The target is a DUF427 domain-containing protein.

Target sequence: MQAQWNGKVIASSNNIVMVDGNAYFPLEDLDQVYFEPSSHTTECGWKGTASYYNINVDGKVNENAAWFYANPKEAAKQIKGRVAFWKGVVVN

Starting antibody Fv, numbered sequentially along each chain: VH: QVQLVQSGAEVKKPGSSVKVSCKASGGDFIYSYISWVRQAPGQGLEYLGEVFPYYDTTNYNKKFKGRVTITADKSTSTAYMELSSLRSEDTAVYYCARLMDGGPIDDGGLAYWGQGTMVTVSS VL: DVVMTQSPLSLPVTLGQPASISCRSSQSLLDSDGFTDLNWFQQRPGQSPRRLIYKASFRDSGVPDRFSGSGSGTDFTLKISRVEAEDVGVYYCMQSLEYPYTFGQGTKLEIK

Modelled complex:
């Protein structure tokens, strides 16, 4: 399974965890050159606090387009530290 | 693909109970709120309650206090709603509805709906 | 309970023209993440409800882009930029900030 944005493959993995229709990639399977930390956070009632990366491909920035749970609630422990994508990132 | 298939129509007498099933396919049943909503003929929508199958936790609309019980069977991916002490005003179509994972945001639920189950209460 | 009030309750519209439906809540629907917990549903005749919009302005997958939601605080709007024959039905707003979730009375959209 691959994640692509702005013409680049930014993550590729055969070790995906699917939760609620979102593919969660191991952090080590991200191409780190395209990812920048973000200070943005959100709360999900059953997964916990999401943290974010910005995606930067060739100077084009997609803000908060990747999320992960560093310390998920018990129901979401299987996705701890894994990264999922939205905001126009194509996962296939 | 998420699908919710409900049990068939029921005709009940006042004072009895009804139990409606909602079988889910696709998606992650145990990580989804399964909610129940009813609609009396020609009327609007009324929320009854929900269950989160992983924790088996429930929330009920206090209007139905003591009359509604919502459960989930994880092994069959099926949620149930039981309404007791039926009255004629409980005549309605009963829907189950399910949360869609809209990403990292808690989306409030009810993205996918079952086909509805008509429950008629008559003497 | 949060009270949701829709207007108009009946909305006759000419094909191809815009439509606008208002929803008001008895309290702010702003959640702790800074999103507004307001949802819009469409119920076509004889069918189950279908969610169109969540978090006030996020369109569900497969919902045409002629549907848009807006508003914040206590005042919200669903707009249809160009009404089509398939848009006939009843539209409901629902708050999902506080349990129990509560619906507006519905707005019946008809083609005149």
């Amino acid at each position: 399974m691959q994640a692509q944005w702005n013409g680049k493959v930014i993550a590729s993995s055969n070790n995906i965890v699917m939760v609620d229709g979102n593919a969660y990639f191991p952090l080590e399977d991200l191409d780190q050159v395209y990812f920048e930390p973000s200070s943005h956070t959100t709360e999900c009632g059953w997964k916990g606090t999401a943290s974010y990366y910005n995606i930067n491909v060739d100077g084009k920035v997609n803000e908060n387009a990747a999320w992960f749970y560093a310390n998920p609630k018990e129901a979401a422990k299987q996705i701890k530290g894994r990264v999922a994508f939205w905001k126009g990132v194509v996962v296939n | 693909q998420v699908q919710l298939v409900q049990s068939g129509a029921e005709v009940k007498k006042p004072g009895s109970s009804v139990k409606v099933s909602c079988k889910a396919s696709g998606g992650d049943f145990i990580y989804s709120y399964i909610s129940w909503v009813r609609q009396a003929p020609g009327q609007g929508l009324e929320y009854l309650g929900e269950v989160f199958p992983y924790y088996d936790t429930t929330n009920y609309n206090k209007k139905f206090k003591g009359r509604v019980t919502i459960t989930a069977d994880k092994s069959t991916s099926t949620a149930y709603m039981e309404l007791s002490s039926l009255r004629s005003e409980d005549t309605a179509v009963y829907y189950c509805a399910r949360l869609m994972d809209g990403g990292p945001i808690d989306d409030g639920g009810l993205a996918y709906w079952g086909q509805g189950t008509m429950v008629t209460v008559s003497s | 309970d949060v009270v949701m009030t829709q207007s108009p309750l009946s909305l006759p519209v000419t094909l191809g023209q815009p439509a606008s439906i208002s929803c008001r809540s008895s309290q702010s629907l702003l959640d702790s993440d800074g999103f507004t917990d307001l949802n819009w549903f469409q119920q076509r005749p004889g069918q189950s409800p279908r969610r169109l919009i969540y978090k006030a302005s996020f369109r569900d997958s497969g919902v045409p882009d002629r549907f848009s939601g807006s508003g914040s605080g206590t005042d919200f709007t669903l707009k249809i930029s160009r009404v089509e024959a398939e848009d006939v039905g009843v539209y409901y707003c629902m708050q999902s900030l506080e349990y129990p979730y509560t619906f507006g009375q519905g707005t019946k959209l008809e083609i005149k």

All structures and changes in binding described here were computed, and none was measured.

## Variant 1: light-chain D33N

The first replacement, light-chain D33N, lay in CDR-L1. The starting design had no reliable pose, so D33 had no assignable contacts. The change was predicted to be beneficial, and this variant became the parent. N33 rested against target T42 and E43 and hydrogen-bonded to the E43 backbone. A neutral amide probably suited this acidic neighbour better than a carboxylate did.

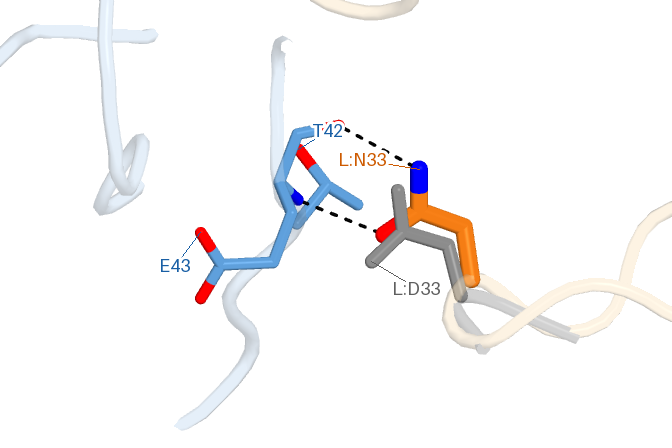
Light-chain D33N beside target T42 and E43, with the old side chain gray, the new one orange and target residues blue. The close-ups each come from a single predicted structure, whose polar contacts are dashed; the text follows the consensus of the predictions, so the two can differ.

## Variant 2: heavy-chain Y55I/D101K

Heavy-chain Y55, in CDR-H2, lay against target E74 and A75 and hydrogen-bonded to their backbones. D101, in CDR-H3, touched the like-charged target D20. Replacing both was predicted to be strongly deleterious, and the parent was kept. The variant could not be placed reliably. Losing the tyrosine's bonds may have outweighed any relief of charge repulsion, although the two effects were not separated.

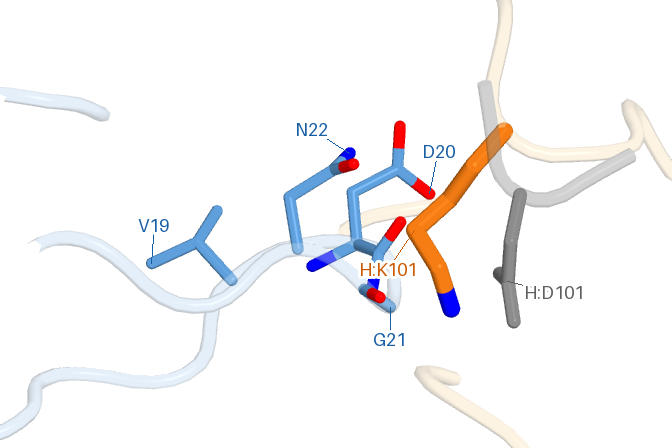
Heavy-chain D101K, overlaid on the parent's pose, near target V19, D20, G21 and N22.

## Variant 3: heavy-chain D101Y/G102N

In CDR-H3, heavy-chain D101 sat against target D20, while the G102 backbone hydrogen-bonded to target N22. This pair of replacements was predicted to be neutral and was not retained. Y101 contacted target D20 and W46, hydrogen-bonding to the latter, and N102 grazed target W86. Hydrogen bonds from heavy-chain P104 to target Y69 and from heavy-chain D106 to target G45 disappeared, so gains and losses may have cancelled.

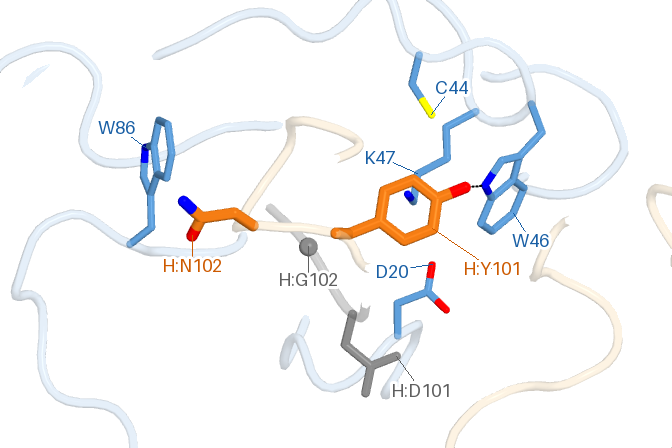
Heavy-chain D101Y/G102N near target D20, W46 and W86, with the parent overlaid on the variant's pose.

## Variant 4: heavy-chain D28Y

Heavy-chain D28, in CDR-H1, hydrogen-bonded to the backbone of target D20. A tyrosine here was predicted to be deleterious, leaving the parent in place. No dependable pose emerged to show whether the lost bond or the added ring was responsible.

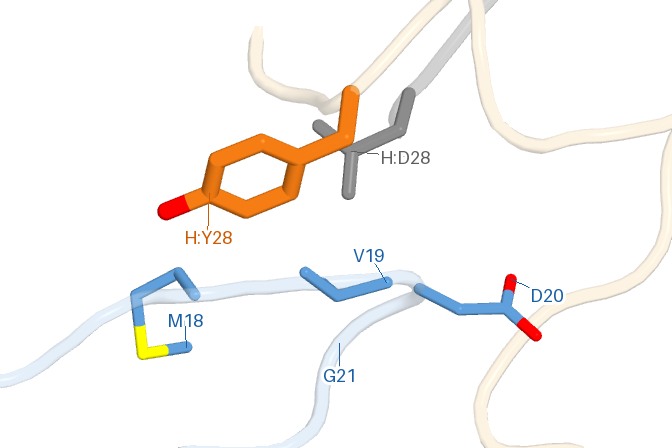
Heavy-chain D28Y beside target M18, V19, D20 and G21.

## Variant 5: heavy-chain P104M/D106M

Within CDR-H3, heavy-chain P104 nestled against target Y52, W67 and W86, and its backbone hydrogen-bonded to target Y69. Heavy-chain D106 bonded to the backbone of target G45. The two methionines were predicted to be deleterious and were dropped. The binding geometry became uncertain, perhaps because flexible side chains supplied neither proline's rigidity nor aspartate's polar contact.

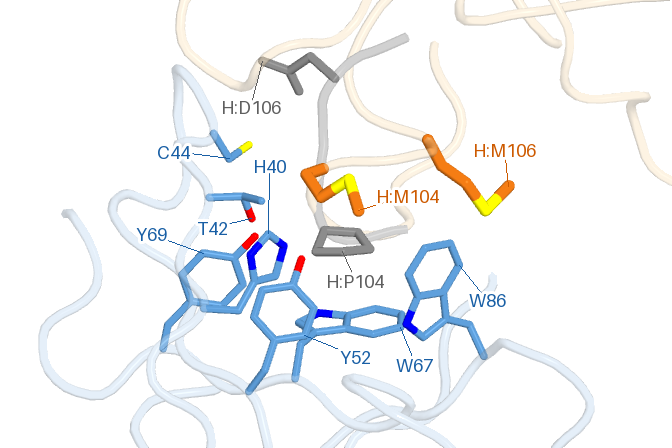
Heavy-chain P104M/D106M among target C44, Y52, W67, Y69 and W86.

## Variant 6: light-chain L97E

Light-chain L97, in CDR-L3, had no consistent contact with the target. Its replacement with glutamate was predicted to be neutral, and the parent stood. E97 likewise found no lasting partner, which probably explained why the new charge mattered so little.

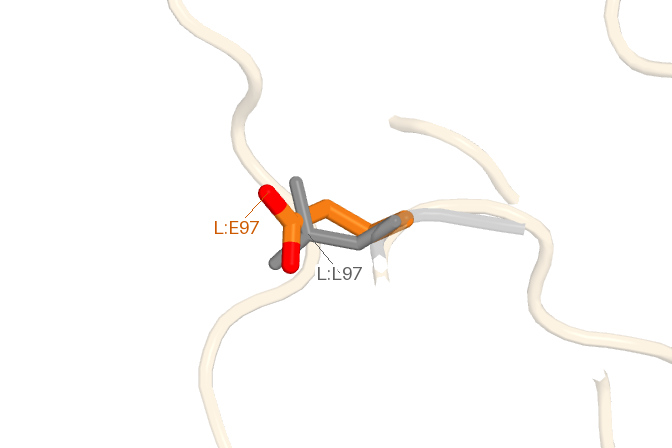
Light-chain L97E, with no target residue near enough to draw.

## Variant 7: heavy-chain D28R/L99S

Heavy-chain D28 still bonded to the backbone of target D20, whereas L99, in CDR-H3, made no persistent contact. Together, the replacements were predicted to be strongly beneficial, and both passed into the new parent.

R28 lay against target V19, and S99 brushed target D20. Elsewhere, heavy-chain R98 gained a salt bridge with D20, while heavy-chain D101 no longer pressed on that residue. Heavy-chain Y55 exchanged its packing against target E74 for contact with target W46, including a hydrogen bond to its backbone. Better charge pairing and a resettled interface may explain the gain, but neither replacement could be credited alone.

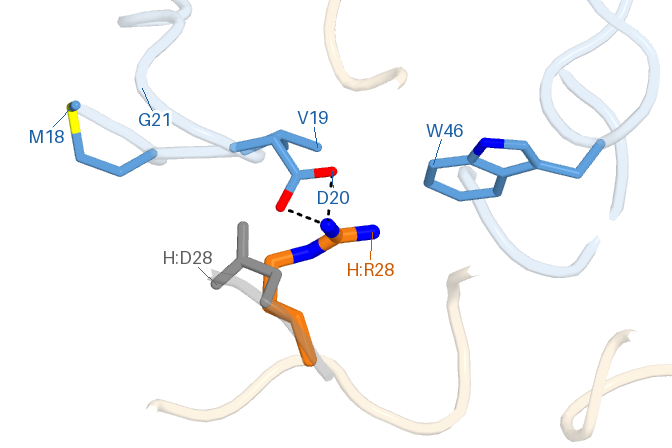
Heavy-chain D28R with target V19, D20 and W46.

## Variant 8: heavy-chain R28K/G102L

In this parent, heavy-chain R28 touched target V19, and the heavy-chain G102 backbone hydrogen-bonded to target Y24. The double replacement was predicted to be strongly beneficial and was carried forward.

K28 had no stable target contact, and L102 only skimmed target N22, W67 and W86. Heavy-chain D101 gained a salt bridge with target K47 and returned to target D20, but lost its hydrogen bonds to target W46. Heavy-chain M100 lost contact with D20. The new side chains' own contacts explained little, so the benefit may have come indirectly, through a rearranged CDR-H3.

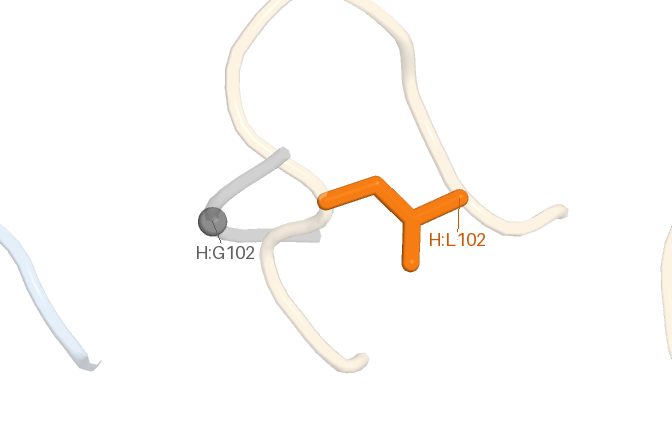
Heavy-chain G102L, with the parent overlaid on the variant's pose and no target residue near enough to draw.

## Variant 9: heavy-chain Y33R

Heavy-chain Y33, in CDR-H1, made only glancing contact with target G45 and W46. Arginine was predicted to be strongly deleterious, so the tyrosine stayed. R33 did not engage the target consistently, and heavy-chain Y55 lost its hydrogen bond to the W46 backbone. The ring at position 33 may therefore have supported neighbouring interface residues.

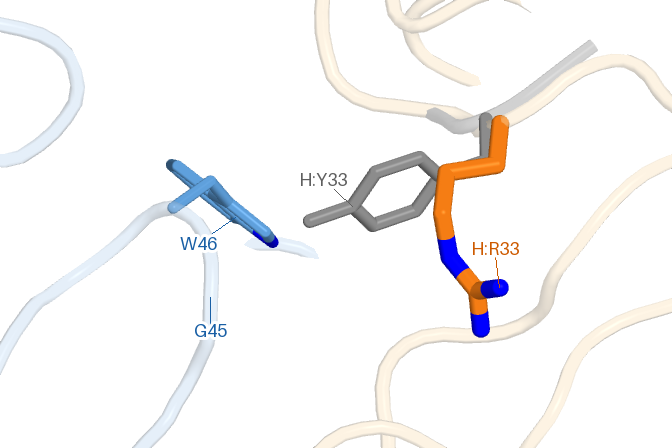
Heavy-chain Y33R near target G45 and W46.

## Variant 10: heavy-chain F52Y

In CDR-H2, heavy-chain F52 leaned against target W46. Adding a hydroxyl to its ring was predicted to be deleterious, and the parent was unchanged. Heavy-chain Y52 still touched W46, so the contacts did not explain the result. One possibility is that the hydroxyl was awkward to bury.

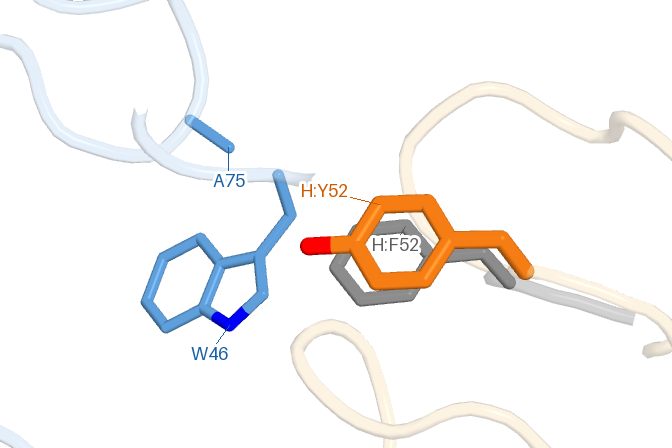
Heavy-chain F52Y beside target W46 and A75.

## Variant 11: heavy-chain P104N/I105Y

Heavy-chain P104 sat against target Y52, W67 and W86, and its backbone now bonded to target T42, which heavy-chain I105 also touched. The predicted effect of replacing both was neutral, and neither replacement was kept. N104 preserved the backbone bond and the W67 contact and added a hydrogen bond to target Y52, while Y105 reached target W86. The pair apparently covered the same aromatic patch in a different way.

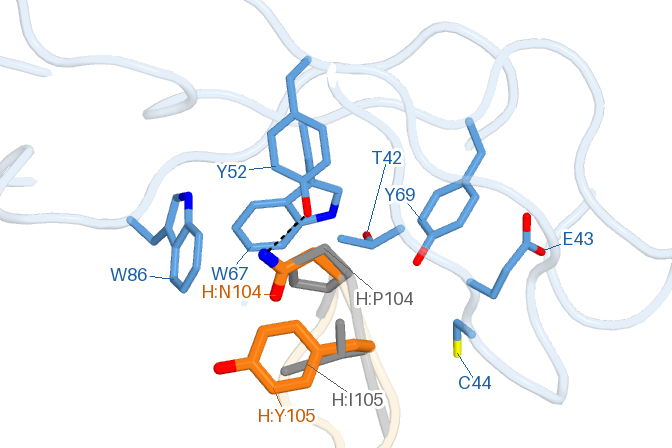
Heavy-chain P104N/I105Y among target T42, Y52, W67 and W86.

## Variant 12: heavy-chain Y55N/D101L

Heavy-chain Y55 contacted target W46 and A75 and hydrogen-bonded to both backbones. Heavy-chain D101 formed a salt bridge with target K47 while lying against target D20. This variant was predicted to be strongly deleterious and was set aside. It had no trustworthy pose. Asparagine probably lacked the tyrosine's reach, and leucine could not form a salt bridge.

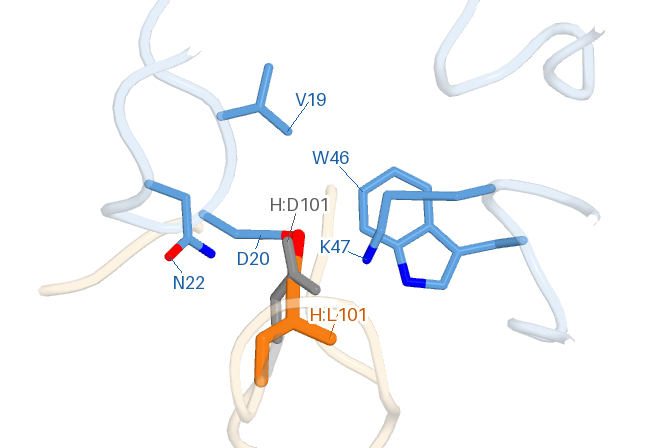
Heavy-chain D101L near target D20, W46 and K47.

## Variant 13: heavy-chain Y55F/D101Y

These replacements again involved heavy-chain Y55, bonded to target W46 and A75, and heavy-chain D101, paired with target K47. The parent remained, as the combination was predicted to be strongly deleterious. No convincing pose was found. Keeping a ring at position 55 was not enough, which suggested that its hydroxyl, the charge at 101, or both mattered.

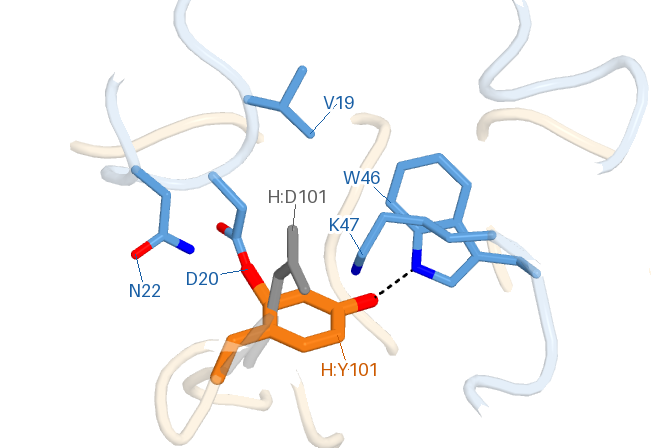
Heavy-chain D101Y near target D20, W46 and K47.

## Variant 14: heavy-chain Y31R/D101G

Heavy-chain Y31, in CDR-H1, rested on target W46 and A75, and heavy-chain D101 touched target D20 and K47. Predicted to be deleterious, this pair of replacements was not adopted. R31 kept the W46 contact and hydrogen-bonded to the A75 backbone, but G101 only grazed D20.

The hydrogen bond to target Y69 moved from heavy-chain G103 to P104, which lost its bond to target T42. Heavy-chain D106 stopped packing against target C44, and light-chain N33 gained packing against target E43. The new contacts probably failed to offset the missing salt bridge and shifted loop.

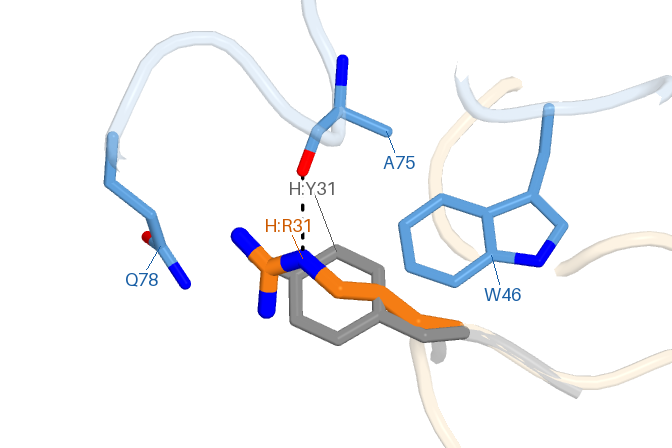
Heavy-chain Y31R beside target W46, A75 and Q78.

## Variant 15: heavy-chain Y33R/D101T

Heavy-chain Y33 lightly touched target G45 and W46, while heavy-chain D101 paired with target K47 beside D20. Changing both was predicted to be strongly deleterious, and the parent was retained. The variant's placement was uncertain. Because Y33R alone had carried a large predicted penalty, the threonine's share could not be judged.

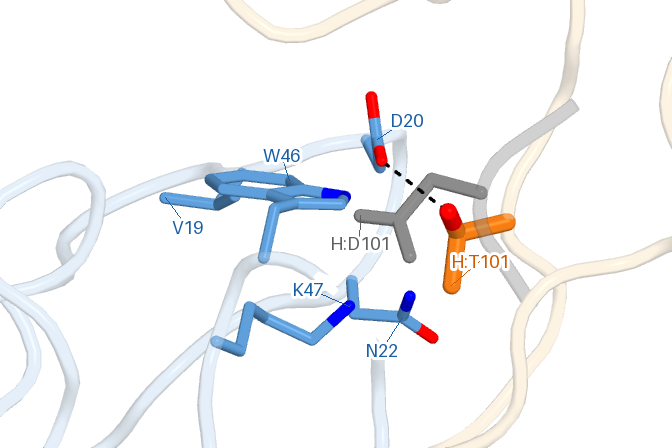
Heavy-chain D101T near target D20, W46 and K47.

## What the predictions favor

The best design was variant 8, which carried light-chain D33N and heavy-chain D28K/L99S/G102L relative to the start. Its predicted binding was far better than the starting design's, and its interface was modelled with confidence.

Final sequence: VH: QVQLVQSGAEVKKPGSSVKVSCKASGGKFIYSYISWVRQAPGQGLEYLGEVFPYYDTTNYNKKFKGRVTITADKSTSTAYMELSSLRSEDTAVYYCARSMDLGPIDDGGLAYWGQGTMVTVSS VL: DVVMTQSPLSLPVTLGQPASISCRSSQSLLDSNGFTDLNWFQQRPGQSPRRLIYKASFRDSGVPDRFSGSGSGTDFTLKISRVEAEDVGVYYCMQSLEYPYTFGQGTKLEIK

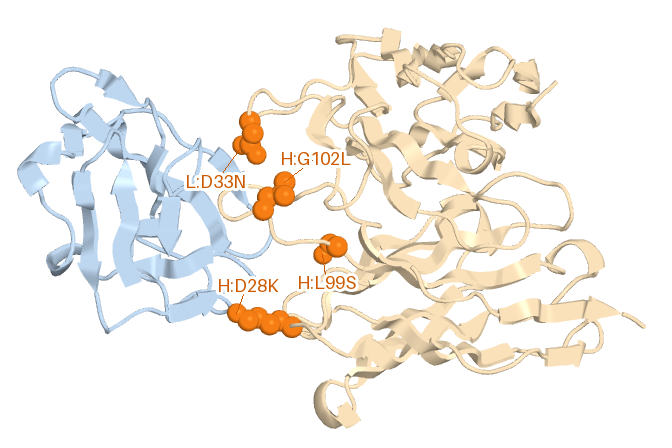
The final complex, with the target pale blue, the binder pale orange and side chains that differ from the start as orange spheres.

The predictions favor aromatic side chains around target W46, E74 and A75, supplied by heavy-chain Y31, F52, Y54 and Y55. Phenylalanine was preferred to tyrosine at 52. Tyrosine appears worth keeping at 55, where it both packed and hydrogen-bonded, although it was only ever replaced together with D101.

In heavy-chain CDR-H3, they favor an aspartate at 101 paired with target K47. Every variant that removed this salt bridge fared worse, though each carried a second replacement. The backbone of G103 bonded to target K47 and Y69, I105 covered target T42, and D106 engaged target C44 and G45. Compact P104 fitted against target Y52, W67 and W86; P104N/I105Y was tolerated, whereas P104M/D106M was not.

On the light chain, a neutral amide at 33 is favored over an acid beside target E43. Heavy-chain K28, S99 and L102 are best kept as a set, since their contributions were never isolated. The predictions argue against tyrosine at heavy-chain 28 and arginine at heavy-chain 33, the latter showing that a residue with little direct contact is not necessarily free to change.